# Tuning an antibody Fv against an H-type lectin domain

The target is an H-type lectin domain-containing protein from Myxococcota, possibly just one domain of it.

Target sequence: MKIQSGTAKAGHNDPDWELHKGHGPRTHRFVVKFPEPFSVPPTVTASLAGFEAQSKELENFRLEVRVVKAEHDKFKLEYKTSGYMKVMNITVTWLAHGA

Starting antibody Fv: VH: EVQLVESGGGLVQPGGSLRLSCATSGFTDDDGWESWVRQAPGKGLVWIGEVDLDEGTINYTPSLKDQFTISRDNAKNTLYLQMNSLRAEDTAVYYCTRRESFYLLGILIEKDYWGQGTLVTVSS VL: DIQMTQSPSSLSASVGDRVTITCRASQDIYEVLNWYQQKPGKAPKLLIYYADNLDSGVPSRFSGSGSGTDFTFTISSLQPEDIATYYCQQLDSKAITFGQGTKLEIK

Predicted starting complex, target first:
């Protein structure tokens, strides 16, 4: 059993970040590499730890974080927002466990 | 060993068409972007467009979108640039490039790779 | 399109000189800017990514700074092998653009 964890803080200084522009459904995906590769793809859990955003007063705040895929040496995170929410940055804590 | 090798350049008459190829090898990641960039003799770099290797979306410089089509054959790991209605000002060295971005230990890292380029000459 | 304007378009300097090249974006690109070096007859080579991060193996005499719309590239002590054309590149938008280039020569 191997356990690794960390924090991913991504935002408007990242390439291709568009969650702070436009409106409607928007997504951002990026790769996190493990400091030590697993022998097989691990189980990865990611949790929203914080964010900075702007939105109109009469609009629901919608922000989703999910693990798109996990491989033996890396995983991909996806952030999703909608409406007029302008997401400037997001902090996620993650935990990976497996062989 | 990672490699990008362009081919298909040459002499073409104005109004003609040409398809460039970029064979990639040695890359272990399927996450990233592959792009075409051109450079006219004695001039600067001009980005043409890119394909997102994960999602397959293609983005172009707006002024070039009607003239150029980017595609990729994932089974052959080959990026293509279809060029149409060529004019003398399209004479350039055409580069294939690849970029990859990832976080490691909380740090955003970028990897950048370029081929050697292939010359396209548009003249009568 | 985000326009990238470099200054100067060319310069000459002596070995050991401090060299400064600037790049200005037509709109806020935060820190999403790269610097490239291109020697005659060669493909461009990435030196600095995301404004101030040196690429692996790049000598420490190269540095970058700036955010928003104004960015600076510096060679602290010019070496003979630094003869090249230097380009900035923004990646903030999906339509990536380069500056027009700065040709650097040794006196």
């Amino acid at each position: 059993m191997k356990i690794q964890s960390g924090t991913a803080k991504a935002g408007h200084n990242d390439p291709d970040w568009e969650l702070h522009k436009g409106h409607g459904p928007r997504t951002h995906r990026f790769v996190v590499k493990f400091p030590e590769p697993f022998s097989v793809p691990p189980t990865v859990t990611a949790s929203l730890a914080g964010f900075e955003a702007q939105s109109k007063e009469l609009e629901n705040f919608r922000l989703e974080v999910r693990v798109v895929k996990a491989e033996h040496d890396k995983f991909k995170l996806e952030y999703k927002t909608s409406g007029y929410m302008k997401v400037m940055n997001i902090t996620v804590t993650w935990l990976a466990h497996g062989a | 060993e990672v490699q990008l090798v362009e081919s298909g350049g040459g002499l073409v008459q104005p109004g003609g068409s040409l398809r460039l190829s970029c064979a990639t090898s040695g890359f272990t990641d399927d996450d990233g972007w592959e792009s075409w960039v051109r450079q006219a003799p004695g001039k600067g770099l001009v980005w043409i467009g890119e394909v997102d290797l994960d999602e397959g979306t293609i983005n172009y410089t707006p002024s070039l979108k009607d003239q150029f089509t980017i595609s990729r054959d994932n089974a052959k790991n080959t990026l293509y640039l279809q060029m149409n209605s060529l004019r003398a000002e399209d004479t350039a060295v055409y580069y294939c490039t690849r970029r990859e971005s990832f976080y490691l230990l909380g740090i955003l890292i970028e990897k950048d790779y370029w081929g050697q380029g292939t010359l396209v000459t548009v003249s009568s | 399109d985000i326009q990238m304007t470099q200054s100067p378009s060319s310069l000459s300097a002596s070995v050991g000189d401090r060299v400064t090249i600037t790049c200005r974006a037509s709109q806020d690109i935060y820190e999403v800017l790269n610097w490239y070096q291109q020697k005659p007859g060669k493909a461009p080579k990435l030196l600095i990514y995301y404004a101030d991060n040196l690429d692996s193996g790049v000598p420490s005499r190269f540095s970058g700074s700036g955010s928003g719309t104004d960015f600076t590239f510096t060679i602290s002590s010019l070496q003979p092998e630094d003869i090249a054309t230097y380009y900035c590149q923004q990646l903030d938008s999906k339509a990536i653009t380069f500056g027009q280039g700065t040709k650097l020569e040794i006196k």

All structures and binding outcomes here are computed, and none is measured. The prefixes H: and L: mark the binder's heavy and light chains, and unprefixed residues belong to the target. Numbering runs sequentially along each chain, without an antibody scheme.

The starting design lays CDR-H3 along a target strand. H:Tyr103 pairs its backbone with Val31 and Lys33, while H:Phe102, H:Leu104 and H:Leu105 cover the stretch from Val31 to Pro35. Acidic residues in CDR-H1 and CDR-H2 face Arg29, Lys33, Lys69, Lys74 and Lys76. The light chain rests against the region from His12 to Lys21. Each mutant is compared with the parent sequence, meaning the best design so far.

(1) Introducing H: glutamate 55 to phenylalanine and H: tyrosine 103 to lysine lowers predicted affinity. In the parent, H:Glu55 forms a salt bridge with Arg29, and H:Tyr103 lies against Ala10, Phe30 and Val32 while hydrogen-bonding to Asp14 and the Lys9 backbone. The mutant cannot be placed reliably, so what becomes of these contacts is unknown. The parent stays.

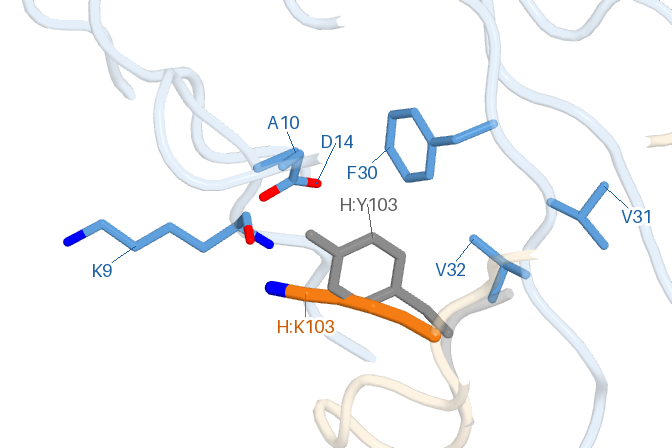
H: tyrosine 103 to lysine is laid onto the earlier pose, with the old side chain gray, the new one orange, and target residues including Lys9, Asp14 and Phe30 blue. Only one of the repeated predictions is pictured each time, with dashes for its possible hydrogen bonds; the text goes by what most predictions agree on, which may be fewer bonds.

(2) Pairing H: aspartate 29 to phenylalanine with H: tyrosine 103 to lysine probably makes a worse binder, by prediction. The first substitution removes the CDR-H1 carboxylate that pairs with Lys33 and Lys74, and the second removes the ring beside Phe30. No dependable pose emerges to separate their effects, and neither is kept.

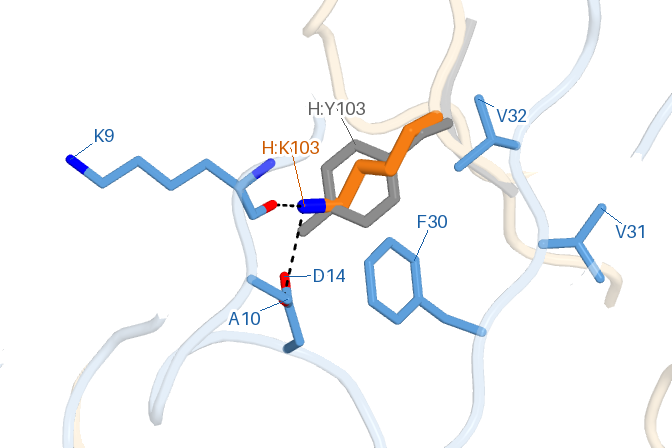
H: tyrosine 103 to lysine is shown with target Lys9, Ala10, Asp14 and Phe30 to Val32.

(3) The binder with H: aspartate 30 to serine, H: leucine 104 to alanine and L: leucine 91 to phenylalanine is a far weaker predicted hit than the parent sequence. H:Leu104 rests on Lys33, whereas H:Asp30 only grazes Lys74, and L:Leu91 brushes Pro15 and Asp16. Alanine may give up useful packing, or phenylalanine may crowd the target loop, but the mutant's placement is too uncertain to tell. It is discarded.

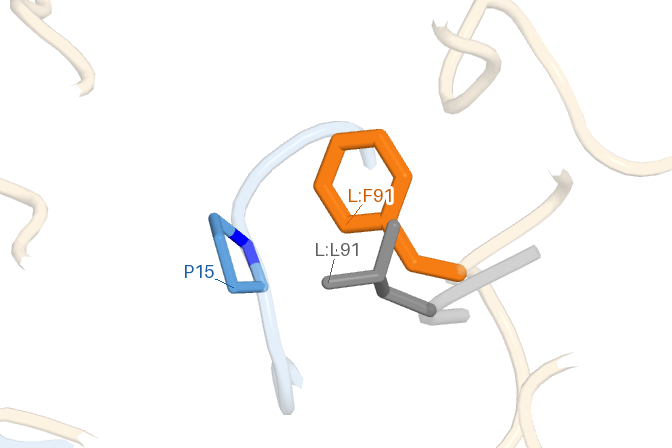
L: leucine 91 to phenylalanine is shown beside target Pro15.

(4) Introducing H: aspartate 29 to phenylalanine and H: glutamate 55 to phenylalanine decreases modelled affinity. Together they remove the charges that pair with Lys33, Lys74 and Arg29. Losing both may be too costly in this background, though there is no trustworthy structure to check. The starting design remains the parent.

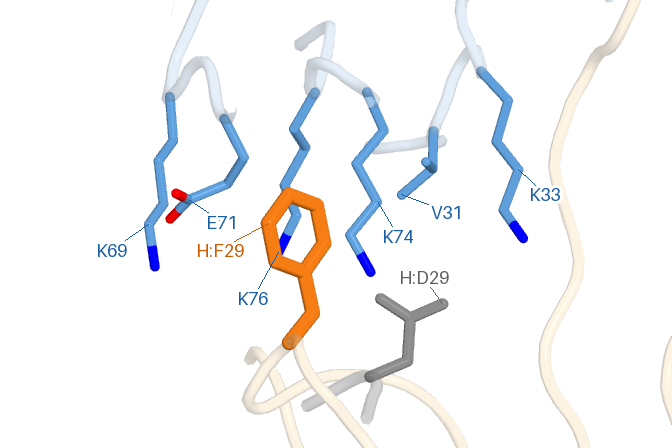
H: aspartate 29 to phenylalanine is shown among target Val31, Lys33, Lys69, Glu71, Lys74 and Lys76.

(5) Combining H: aspartate 29 to phenylalanine, L: glutamate 31 to lysine and L: aspartate 52 to asparagine is expected to give a better binder. H:Phe29 trades two salt bridges for packing against Val31, Lys33 and Lys74, plausible because lysine's long hydrocarbon stem can support a ring. L:Lys31 keeps the packing and backbone hydrogen bond with Asn13, and L:Asn52, like the aspartate, has no lasting contact. Elsewhere, H:Tyr103 gains packing on Lys9, and H:Asp31 loses its bridges to Lys69 and Lys74 but escapes the like charge of Glu71. The credit cannot be divided, and all three substitutions carry forward.

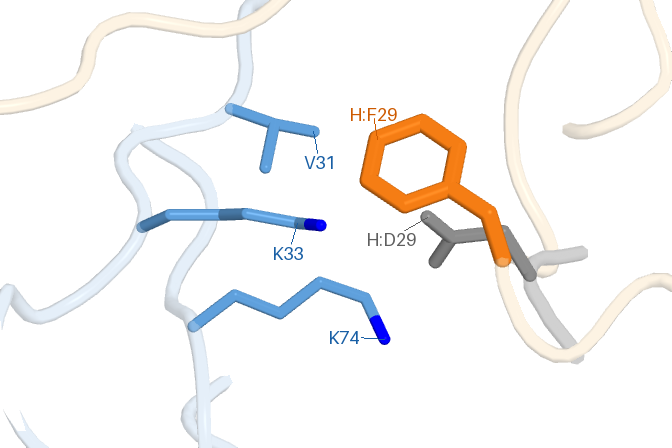
H: aspartate 29 to phenylalanine is shown with target Val31, Lys33 and Lys74.

(6) With H: leucine 104 to tyrosine, H: leucine 108 to valine and L: tyrosine 30 to aspartate, the binder is computed to be much weaker than the parent sequence. The leucines had packed against Lys33 and Asp14, and the CDR-L1 tyrosine against His12 and His20. A small, charged aspartate seems a poor stand-in for that ring, but three contacts change at once and no clear pose results. The parent is retained.

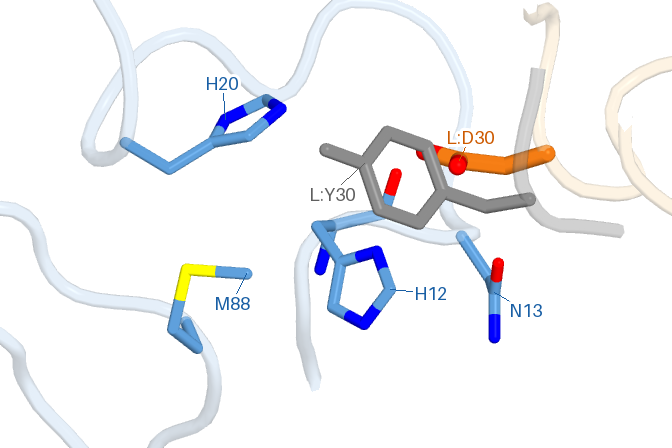
L: tyrosine 30 to aspartate is shown near target His12, Asn13, His20 and Met88.

(7) Introducing H: tryptophan 33 to lysine, H: glutamate 100 to phenylalanine and L: lysine 94 to arginine increases predicted affinity. Where H:Trp33 merely leaned on Asp16, H:Lys33 forms a salt bridge with it. H:Phe100, like the glutamate, makes no persistent contact, and L:Arg94 meets Glu18 more lightly than the lysine did. Matching the charge of Asp16 is the most visible explanation, although no mutant isolates it. All three join the parent sequence.

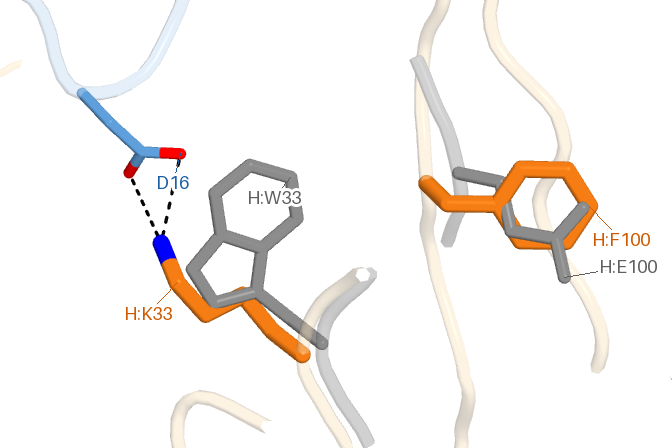
H: tryptophan 33 to lysine and H: glutamate 100 to phenylalanine are shown with target Asp16.

(8) Changing H: aspartate 54 to glutamine and H: tyrosine 103 to phenylalanine probably gives a far worse binder, according to the model. Neutral glutamine cannot reproduce the salt bridges from H:Asp54 to Arg29 and Lys76, and phenylalanine lacks a hydroxyl to offer Asp14 or the Lys9 backbone. Either loss could matter, but the mutant finds no convincing position and is dropped.

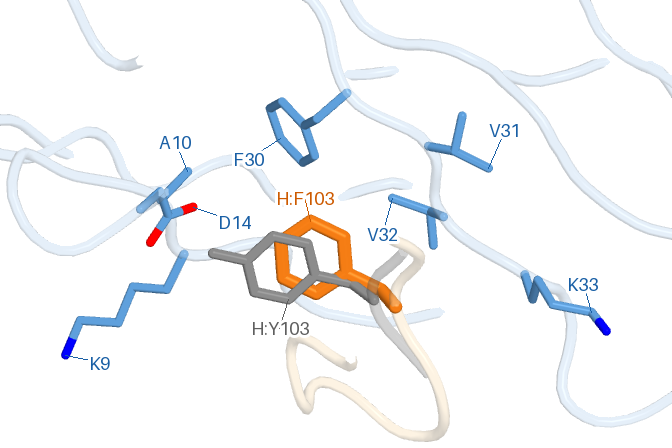
H: tyrosine 103 to phenylalanine is laid onto the earlier pose beside target Lys9, Ala10, Asp14 and Phe30 to Lys33.

(9) The binder with H: aspartate 54 to tryptophan, H: glutamate 55 to aspartate and L: tyrosine 30 to tryptophan is a weaker predicted hit than the parent sequence. H:Trp54 lies against Arg29 and Lys76 without the former salt bridges. H:Asp55 turns a marginal Arg29 contact into a bridge, and H:Asp30 gains one with Lys69. L:Trp30 keeps the packing on His12, His20 and Met88 and adds a hydrogen bond to His20. These gains may fail to repay the loss of one well-placed carboxylate, and the parent stands.

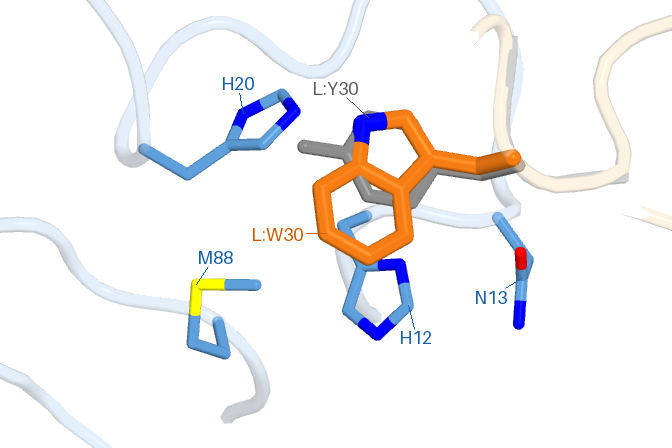
L: tyrosine 30 to tryptophan is shown with target His12, Asn13, His20 and Met88.

(10) Introducing H: threonine 28 to alanine, H: aspartate 31 to serine and H: phenylalanine 102 to isoleucine sharply decreases computed affinity. H:Thr28 only skims Lys74, but H:Asp31 bridges to Lys76 and H:Phe102 covers Val31 and Lys33. Losing a charge and a broad, flat ring could explain the drop, though no reliable pose confirms it. None is kept.

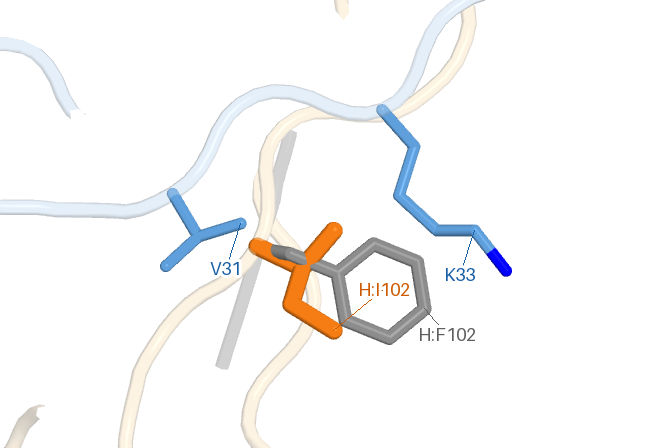
H: phenylalanine 102 to isoleucine is shown beside target Val31 and Lys33.

(11) Pairing H: glutamate 55 to phenylalanine with L: valine 32 to methionine is predicted to make a far better binder. In this parent H:Glu55 hardly reaches Arg29, whereas H:Phe55 packs against both Thr27 and Arg29, whose flat guanidinium group suits a ring. L:Met32 touches only Pro15, where valine also met Asn13 and Asp14. H:Thr28 gains a hydrogen bond to Lys74, and H:Phe29 extends to Lys69 and Glu71. The bridges from H:Asp31 to Lys76 and H:Arg99 to Asp16 disappear, as does the repulsion between H:Glu50 and Asp16.

H:Phe55 also appears in mutants 1 and 4, but with other partners and in place of a glutamate that still held a salt bridge, which may explain the contrast. Both substitutions carry forward.

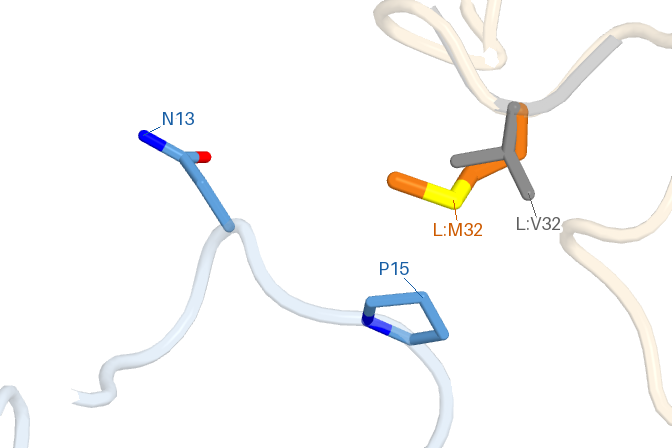
L: valine 32 to methionine is shown near target Asn13 and Pro15, with the old binder laid onto the new pose.

(12) With H: aspartate 31 to asparagine and H: aspartate 54 to glutamate, the binder is modelled as far weaker than the parent sequence. H:Asp31 now only brushes Val31 and Lys76, while H:Asp54 both packs and forms salt bridges with Arg29 and Lys76. Glutamate keeps the charge but adds a methylene, so reach may matter here. That remains an inference, given the second substitution and an unresolved pose. The parent stays.

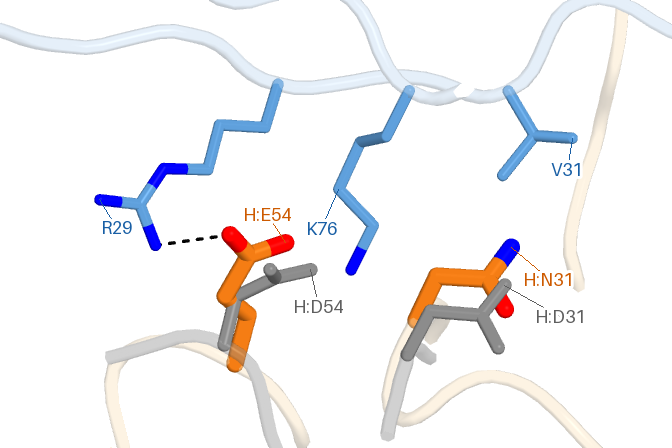
H: aspartate 54 to glutamate and H: aspartate 31 to asparagine are shown with target Arg29, Val31 and Lys76.

(13) Introducing H: tyrosine 103 to lysine and H: glutamate 110 to glutamine leaves predicted affinity about unchanged. H:Lys103 preserves the backbone pairing and Phe30 packing, replaces the hydrogen bond to Asp14 with a salt bridge, and bonds to the Lys9 backbone. Neither H:Glu110 nor H:Gln110 steadily engages the target. Lysine can apparently do tyrosine's job in this setting, so mutants 1 and 2 do not prove that a ring is required. With no gain, the parent is retained.

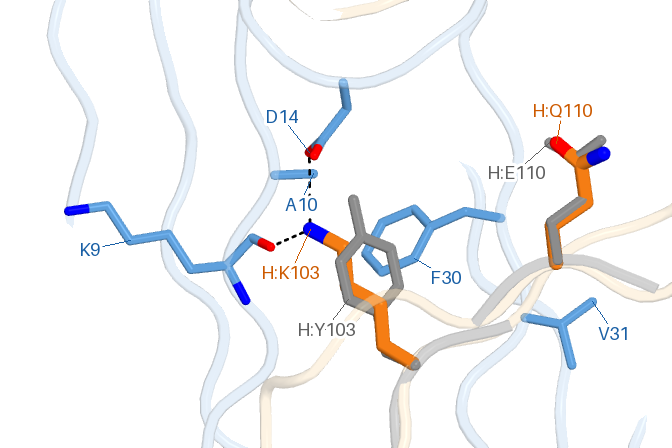
H: tyrosine 103 to lysine and H: glutamate 110 to glutamine are shown with target Lys9, Ala10, Asp14, Phe30 and Val31.

(14) Changing H: phenylalanine 55 to asparagine and H: tyrosine 103 to phenylalanine is expected to give a much worse binder. H:Asn55 lets go of Thr27 and Arg29. H:Phe103 keeps the backbone pairing and packs against Phe30 and Val32, but loses the hydrogen bond to Asp14. Alongside mutants 8 and 13, this suggests that a donor matters more than a ring there, although the lost CDR-H2 packing could also be responsible. Both are rejected.

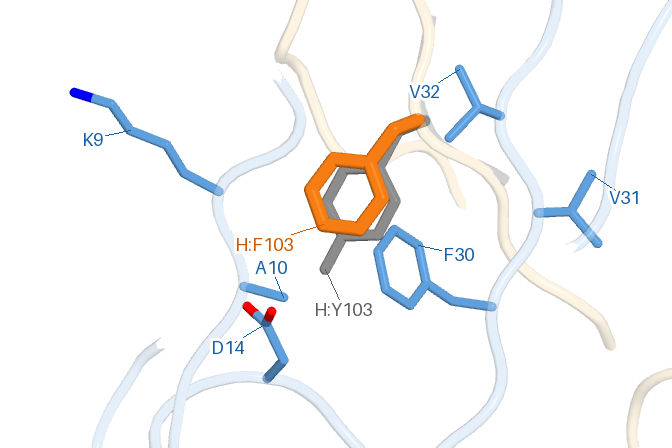
H: tyrosine 103 to phenylalanine is shown with target Lys9, Ala10, Asp14 and Phe30 to Val32.

(15) The binder with H: phenylalanine 29 to aspartate, H: phenylalanine 102 to tryptophan and L: methionine 32 to isoleucine is a weaker computed hit than the parent sequence. H:Phe29 spans Val31, Lys69, Glu71, Lys74, Phe75 and Lys76, whereas aspartate bridges to Lys74 and sits near the like-charged Glu71. H:Trp102 keeps the same partners, and L:Ile32 adds Asn13 and Asp14. H:Asp31 regains its Lys76 bridge, but the H:Glu50 repulsion returns, and hydrogen bonds from H:Thr28 to Lys74 and H:Asp30 to Lys76 vanish. A loosened CDR-H1 is a plausible cause, and the parent stands.

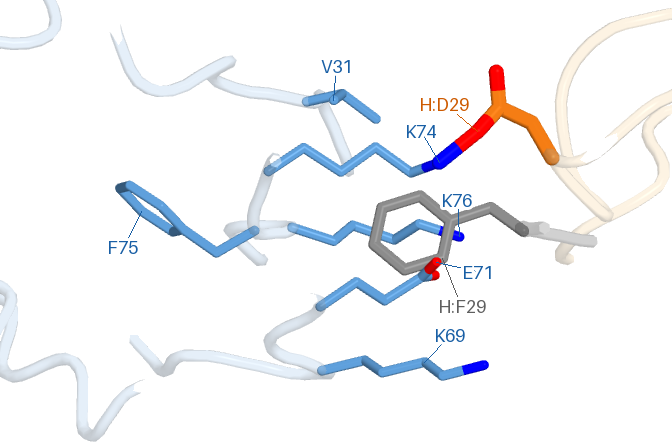
H: phenylalanine 29 to aspartate is shown among target Val31, Lys69, Glu71 and Lys74 to Lys76.

(16) Introducing H: phenylalanine 29 to histidine, H: phenylalanine 102 to glutamate and L: tyrosine 50 to lysine greatly decreases predicted affinity. H:His29 retains only Val31, H:Glu102 still meets Val31 and Lys33 but brings a charge, and L:Lys50 exchanges packing on Pro15 for a salt bridge with Asp14. H:Asp30 loses its Lys76 hydrogen bond and bridges to Lys69, close to Glu71. Replacing three rings with more polar groups probably sacrifices too much packing, and none carries forward.

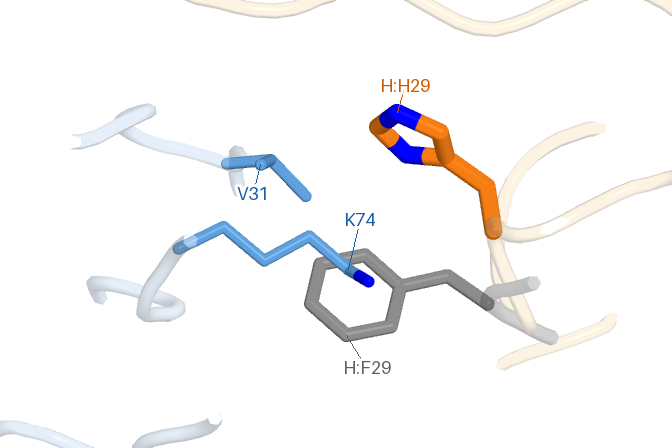
H: phenylalanine 29 to histidine is shown near target Val31 and Lys74, with the old binder laid onto the new pose.

The best design overall is mutant 11, which includes the substitutions of mutants 5 and 7. It is predicted to bind far better than the start, with a confidently modelled interface.

Final sequence: VH: EVQLVESGGGLVQPGGSLRLSCATSGFTFDDGKESWVRQAPGKGLVWIGEVDLDFGTINYTPSLKDQFTISRDNAKNTLYLQMNSLRAEDTAVYYCTRRFSFYLLGILIEKDYWGQGTLVTVSS VL: DIQMTQSPSSLSASVGDRVTITCRASQDIYKMLNWYQQKPGKAPKLLIYYANNLDSGVPSRFSGSGSGTDFTFTISSLQPEDIATYYCQQLDSRAITFGQGTKLEIK

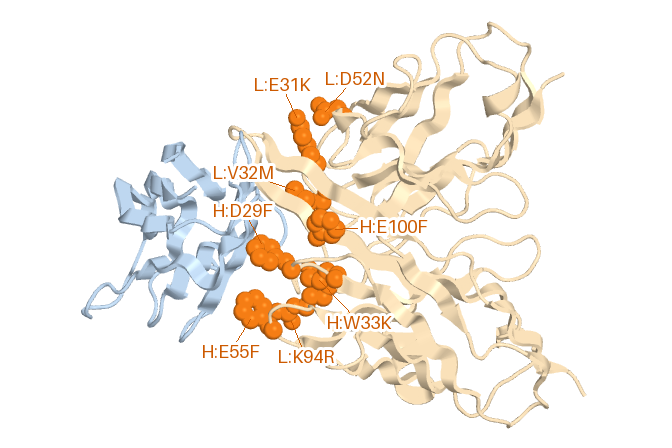
The whole final complex shows the target in pale blue and the binder in pale orange, with side chains that differ from the start as orange spheres.

The predictions favor a CDR-H3 paired with the target strand at Val31 and Lys33. H:103 appears to need a side chain that packs on Phe30 and donates a hydrogen bond to Asp14, as tyrosine does and lysine can in the final background. Around it, they favor hydrophobic H:Phe102, H:Leu104 and H:Leu105.

On the basic face, the favored mixture is phenylalanine at H:29 and H:55, with a short aspartate at H:54 engaging Arg29 and Lys76. Along the acidic loop, H:Lys33 meets Asp16 and L:Arg94 meets Glu18, while H:Leu108, L:Met32 and L:Tyr50 surround Pro15 and L:Tyr30 covers Asn13.

The predictions argue against replacing H:Asp54, even with glutamate, against removing the donor at H:103, and against swapping the other packing rings for small or polar side chains. Because every mutant combines substitutions, these preferences are inferences, and they can shift with the surrounding sequence.